# Designing a minibinder against an ArsR/SmtB family transcription factor

The target was an ArsR/SmtB family transcription factor from Micrococcaceae, possibly a single domain of the full protein.

Target sequence: MVSPIRIVQTWPQEVDMALSAFGNPARLEVLCFLHDHGPSYFGNILEGVGSSPSSLARTLKFLEQDLGVITGDVPLGERKGRAPRYSLNEDKVRKAINGLRTRLLD

Starting binder, 70 residues: MSEKEELKKLAIKMVEEDFGIENLSSEEKAEIYEVFKDLLEEDEDIDEDLVWLLVNYVAERIKERRKEQQ

Backbone model:
């Protein structure tokens, strides 16, 4: 359970997604990398973002499995010996951006 | 057996069996451990998805390096 120092559950779902994906520099850096380079293997991303291998693995897992803002091209249960290329999920990113736009400007 | 020791053994076994990389040197084994270093020191939960992500990466790196040396 997260302690509610702030009122956490007041945001629309798309705004919560945006805060989780964009409000963390390491996560945003990965998203920007995938936008700039297209579908990329773990090792390619690792060379471009400057985090440790374990830290990047946790970031990719979170972005894919918890948020769905990136997608690997190998199904989750089939990656044993088969490294995926990760791609930006543009539809999910657009929804998150649109959530922020609506909340702040509309 | 500690959780860290089991993970190290598992990672080495995965590299050998799932990528067909035979006769791993002590340096190559240390390389595998180094890739998992932060995970082994900071996270109590072992997540198979994270392990495979790192194993896939380090195995491919070892394969490519062996190829370049031949």
């Amino acid at each position: 359970m997260v302690s509610p120092i702030r009122i956490v559950q007041t945001w629309p779902q798309e705004v919560d997604m945006a805060l989780s994906a964009f409000g963390n520099p390491a996560r945003l850096e990965v998203l920007c990398f995938l936008h700039d380079h297209g579908p990329s293997y773990f090792g390619n991303i690792l060379e471009g973002v400057g985090s440790s291998p374990s830290s990047l693995a946790r970031t990719l897992k979170f972005l894919e499995q918890d948020l769905g803002v990136i997608t690997g091209d190998v199904p989750l249960g089939e990656r044993k010996g088969r490294a995926p290329r990760y791609s930006l999920n543009e539809d999910k990113v657009r929804k998150a951006i649109n959530g922020l736009r609506t909340r702040l400007l509309d | 057996m500690s959780e860290k020791e089991e993970l190290k053994k598992l990672a080495i076994k995965m590299v050998e069996e799932d990528f067909g990389i035979e006769n791993l040197s002590s340096e190559e084994k240390a390389e595998i451990y180094e890739v998992f270093k932060d995970l082994l020191e900071e996270d109590e939960d072992i997540d198979e998805d994270l392990v495979w992500l790192l194993v896939n990466y380090v195995a491919e790196r070892i394969k490519e390096r062996r190829k370049e040396q031949q």

The site included a helical surface (F42, G43, L46, P53, S54, A57, R58, K61 and Q65), the strand residue Y86, and a loop running from R79 to A83. In the starting design, the binder's third helix laid L50, L53, L54 and Y57 against the helical surface, while its W52 and N56 met the loop. The binder's acidic E42 and D47 paired with the target's R58 and K61.

Binding was never measured, and every structure and outcome here was computed.

## 1. D38K and N56D

D38K and N56D were evaluated together, and the predicted call was strongly unfavorable. Binder D38 had hydrogen-bonded to target S52, whereas lysine rested against S54. Binder N56 had hydrogen-bonded to the backbone of target R79 and G81, and aspartate shifted to A83. Unlike asparagine, aspartate cannot donate a side-chain hydrogen bond, which may have mattered, but the mutations were not separated.

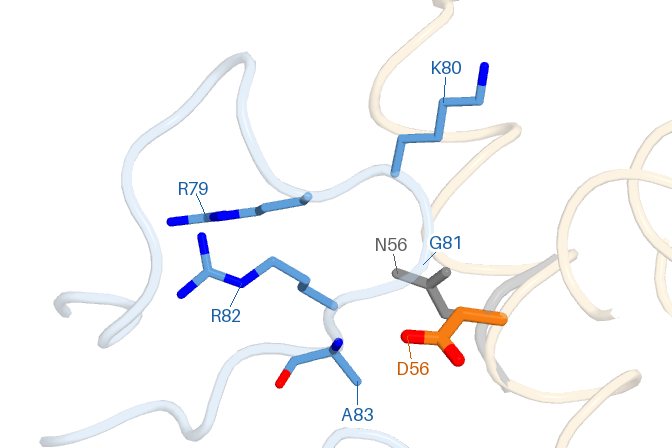
N56D beside target R79 to A83, with the old side chain gray, the new one orange and target residues blue. These views use one predicted model apiece and draw its polar contacts as dashes; some don't hold up in repeat predictions, and the text doesn't count them.

## 2. L53I and N56Y

For L53I with N56Y, the prediction was little change in binding. Binder I53 touched target F42 and A57, as leucine had. Tyrosine at binder position 56 gave up the backbone hydrogen bonds and lay against target G81, R82 and A83. That packing may have compensated, or one mutation may have masked the other. The starting design remained the best so far.

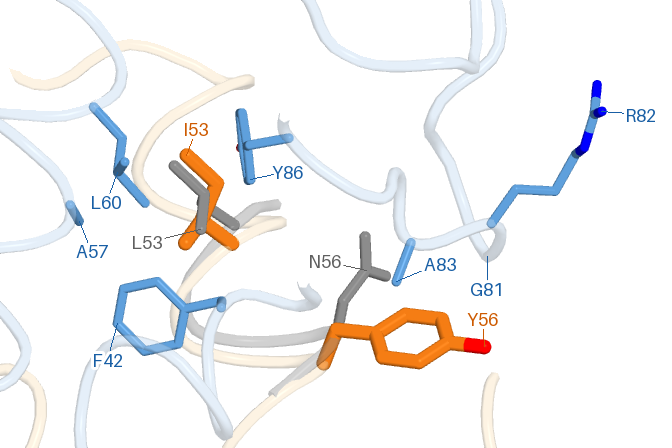
N56Y and L53I with target F42, A57, G81, R82 and A83.

## 3. F19I and Y57W

F19I and Y57W, placed in the starting design, appeared favorable to predicted binding. In the binder's first helix, I19 only grazed target G81, where phenylalanine had packed. Binder W57 kept tyrosine's contacts with target F42 and L46 and exchanged G43 for P53. The larger ring plausibly suited this nonpolar patch, although neither mutation was tested alone and polar contacts also shifted elsewhere. Both were carried forward in the new best design.

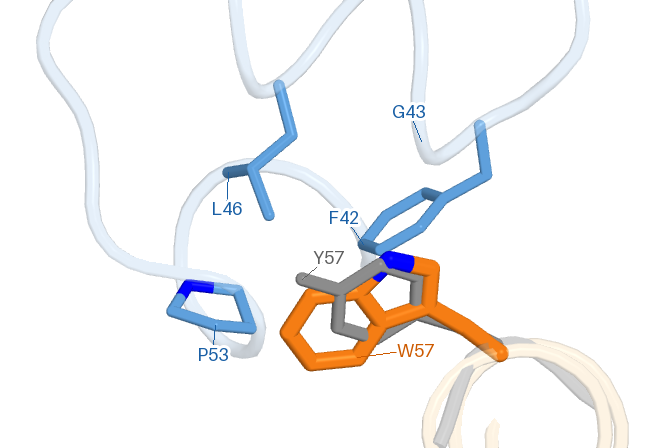
Y57W with target F42, G43, L46 and P53.

## 4. L39H

Incorporating L39H was predicted to reduce affinity. Leucine, in the binder's second helix, had packed against target S54 and made a backbone hydrogen bond with R58. Histidine only packed against R58. Binder L54 also lost contact with target F42, suggesting that the rigid ring disturbed how the neighboring helix sat.

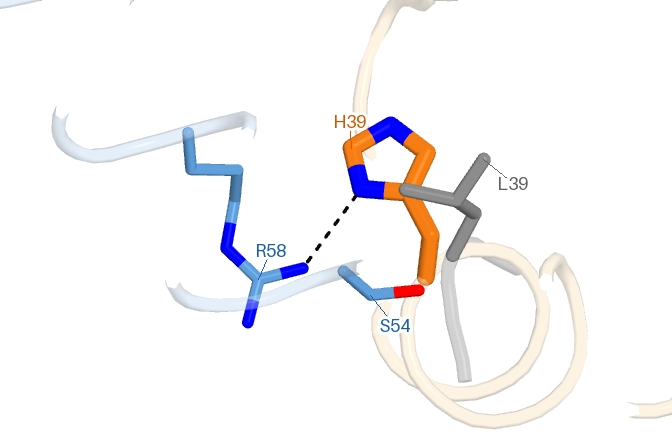
L39H with target S54 and R58.

## 5. L7M and L50A

The model placed L7M with L50A far below the best design so far. Binder position 7 had no lasting target contact with either side chain. Binder L50 had lain across target A57, R58 and K61, while alanine scarcely reached A57. Lost packing was the likelier cause, though an effect of L7M on the binder's fold could not be excluded.

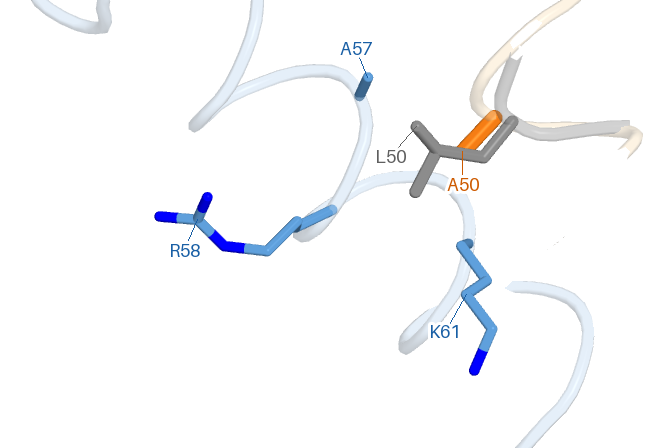
L50A with target A57, R58 and K61.

## 6. E44D and L53W

E44D and L53W were assessed as a pair, and the computed result was strongly unfavorable. Binder loop residue E44 had formed a salt bridge with target R58, and binder L53 had fitted against target F42, A57 and Y86. The mutant could not be placed reliably on the target, so its contacts were unknown. Aspartate's shorter reach or tryptophan's bulk could have been responsible.

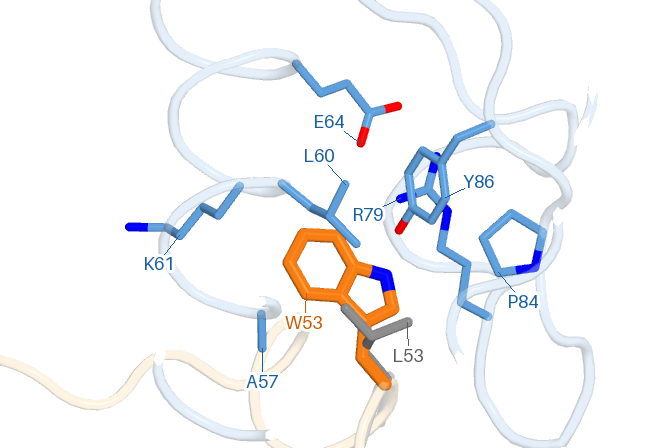
L53W with nearby target residues, including A57, L60, K61 and Y86.

## 7. N56E

For N56E, the prediction was much weaker binding. Glutamate kept a hydrogen bond to the backbone of target G81 but lost asparagine's bond to R79 and its packing on G81. Salt bridges from binder D18 to target K80 and binder E44 to target R58 also disappeared. This lone mutation suggested that an acid fitted the loop poorly, consistent with the design containing N56D.

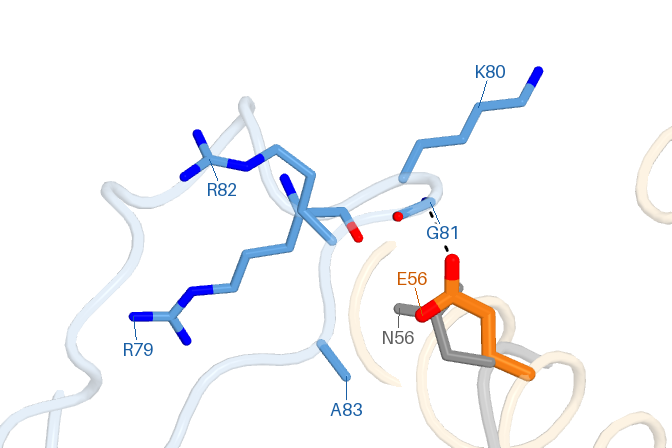
N56E beside the target loop from R79 to A83.

## 8. W52E and W57N

W52E and W57N, added to the best design so far, looked highly unfavorable to modelled binding. Binder E52 still lay against target R79 and K80, and gained a hydrogen bond to the K80 backbone. Binder N57 retained target F42 but no longer reached L46 or P53. Uncovering that nonpolar patch was a plausible cost, although both tryptophans were removed at once.

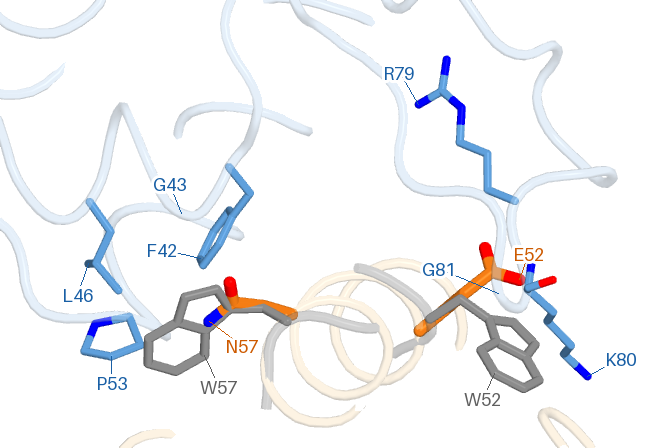
W57N and W52E with target F42, L46, P53, R79 and K80.

## 9. V35I and L50K

Introducing V35I and L50K was expected to lower affinity sharply. Binder V35 had brushed target P53 and S54, and isoleucine made no persistent contact. Binder K50 kept target A57 and K61 but lost R58. A positive charge beside R58 and K61 was probably unwelcome, though V35I may have contributed.

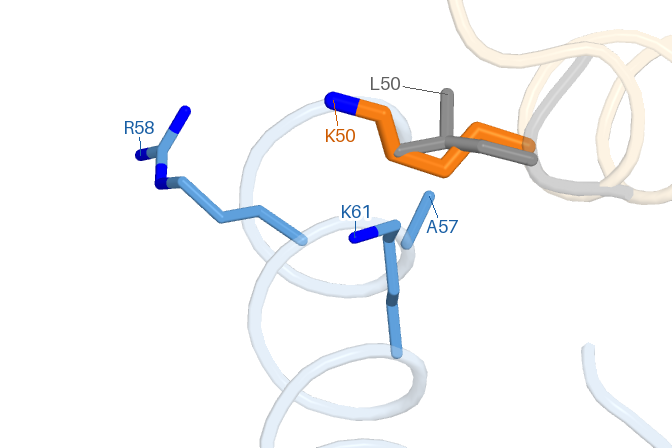
L50K with target A57, R58 and K61.

## 10. D47N

The prediction put D47N about level with the best design so far. In the binder's loop, asparagine packed against target K61 and hydrogen-bonded to Q65, just as aspartate had. Although binder E44 lost its salt bridge to target R58, the result suggested that position 47 did not need a charge. The mutation was not kept.

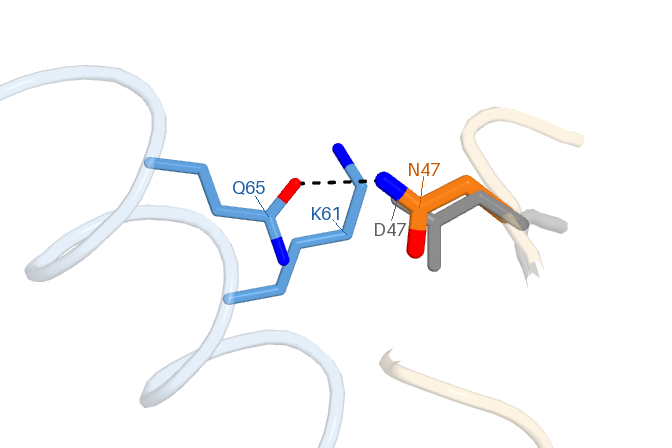
D47N with target K61 and Q65.

## 11. L39D

L39D was evaluated next, and its predicted effect was neutral. Aspartate lost leucine's packing on target S54 but preserved the backbone hydrogen bond with R58, while binder E42 lost its salt bridge to that arginine. A hydrophobic side chain therefore seemed dispensable at binder position 39. Leucine was retained.

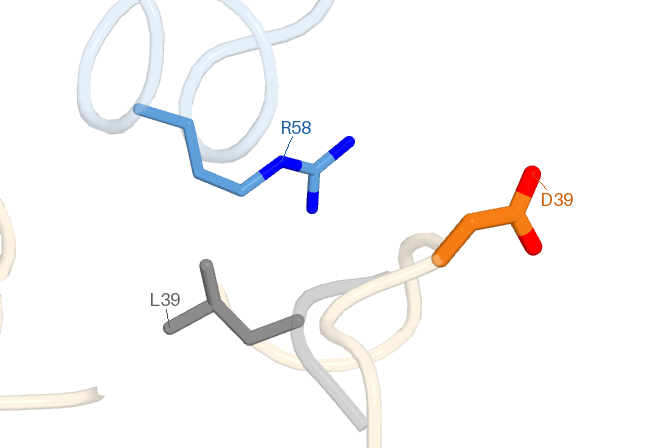
L39D with target R58, showing the old binder superimposed on the new pose.

## 12. D47Q

For D47Q, the predicted call was reduced binding. Glutamine hydrogen-bonded to target K61, replacing aspartate's packing there and its bond to Q65. Target K80 also switched salt-bridge partners, from binder D18 to E48. Since asparagine had been tolerated, glutamine's extra length was a likelier problem than the missing charge.

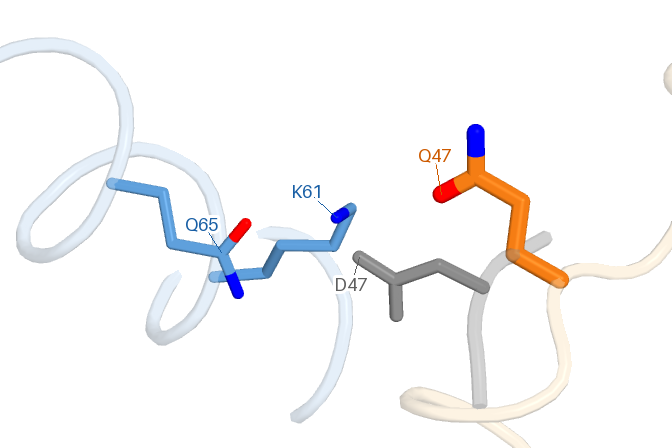
D47Q with target K61 and Q65.

## 13. I19D and N56W

Together, I19D and N56W appeared very unfavorable to computed binding. Binder D19 lost isoleucine's light touch on target G81. Binder W56 packed against target G81 and A83 without asparagine's backbone hydrogen bonds. The design containing N56Y had lost those bonds too and held level, so their loss was an incomplete explanation. Tryptophan's size or the new charge at position 19 may have mattered.

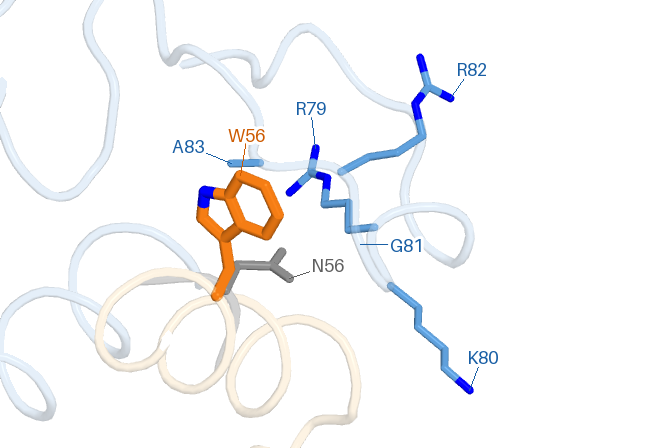
N56W beside target residues R79 to A83.

## 14. L39M and D47N

Incorporating L39M with D47N was predicted to leave affinity about unchanged. Binder M39 only skimmed target S54 and R58, without leucine's backbone hydrogen bond, while binder N47 again preserved the contacts with target K61 and Q65. That backbone bond thus seemed inessential, and its loss alone was unlikely to explain L39H. Neither mutation was adopted.

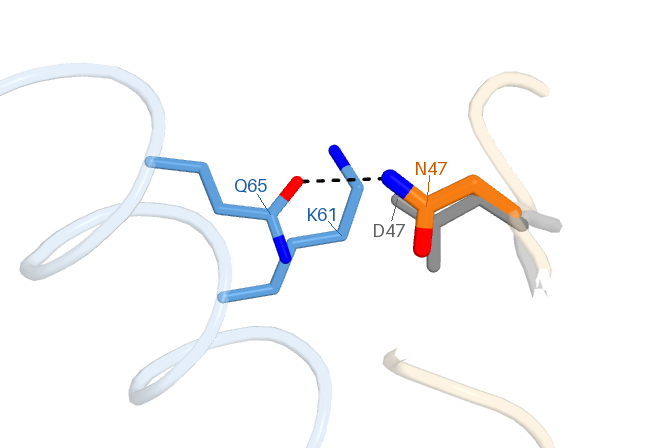
D47N in the double mutant, with target K61 and Q65.

## 15. L53I

The model ranked L53I, this time on its own, above the best design so far. Isoleucine kept target F42 and A57 but lost Y86. Elsewhere, binder I19 settled against target G81, binder E42 hydrogen-bonded to target S54, and binder D45 made a backbone hydrogen bond with target R58. Binder D18 lost target K80, and binder D47 lost target Q65. The branched side chain may have reseated the helix, but these mixed changes did not clearly explain the gain. L53I was carried forward.

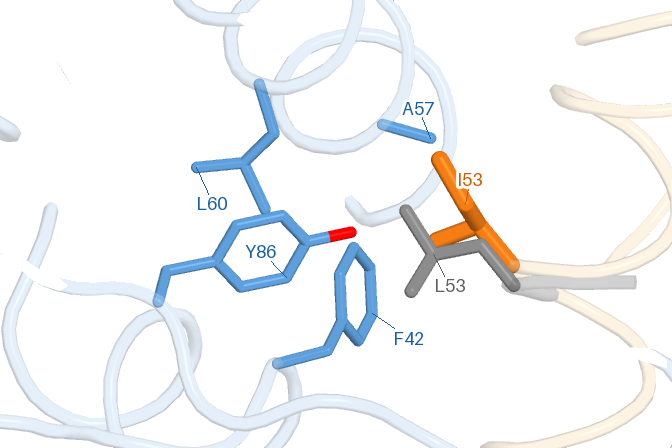
L53I with target F42, A57, L60 and Y86.

## 16. E6R and L50E

E6R and L50E were tested together, and the predicted verdict was unfavorable. Binder position 6 had no stable target contact before or after. Binder L50 had packed against target A57 and R58, whereas glutamate lay against R58 and K61, and binder E44 lost its salt bridge to R58. Even beside these basic residues, an acid seemed a poor substitute for leucine, though E6R's share was unknown.

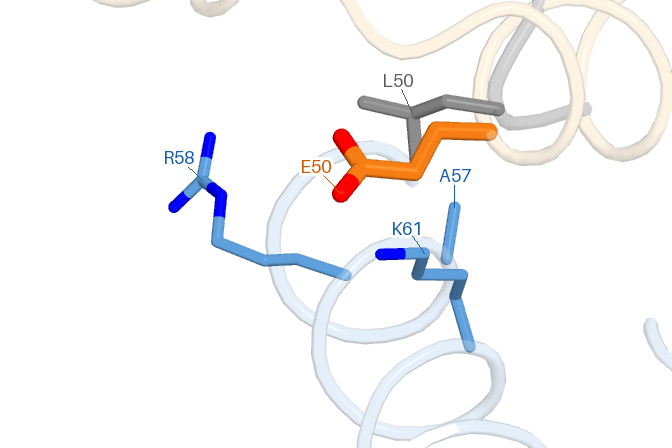
L50E with target A57, R58 and K61.

## The best design and what the target wants

The best design overall came from design 15 and carried F19I, L53I and Y57W. It was predicted to bind far better than the starting design, with a confidently modelled interface.

Final sequence: MSEKEELKKLAIKMVEEDIGIENLSSEEKAEIYEVFKDLLEEDEDIDEDLVWILVNWVAERIKERRKEQQ

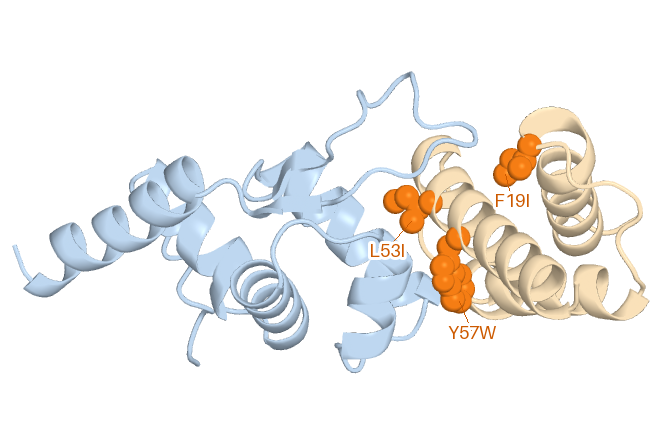
The final complex, with the target pale blue, the binder pale orange and side chains that differ from the start as orange spheres.

The predictions favored a nonpolar face on the binder's third helix: L50 against target A57 and R58, I53 and L54 around target F42 and A57, and a large aromatic, W57, over target F42, L46 and P53. Designs with alanine or a charge at position 50, tryptophan at 53 or asparagine at 57 all fell back, although each carried a second mutation.

At the target's loop, the favored arrangement had binder W52 against K80 and a neutral N56 hydrogen-bonding to the backbone of R79 and G81. Acids at position 56 looked best avoided, with the clearest evidence for glutamate.

Around this core, binder E42 and E44 paired with target R58, binder D47 with target K61, and binder E48 with target K80. The predictions favored a short polar side chain at position 47, accepting aspartate or asparagine but penalizing glutamine. Position 39 was more permissive, tolerating leucine, aspartate or methionine, though not histidine.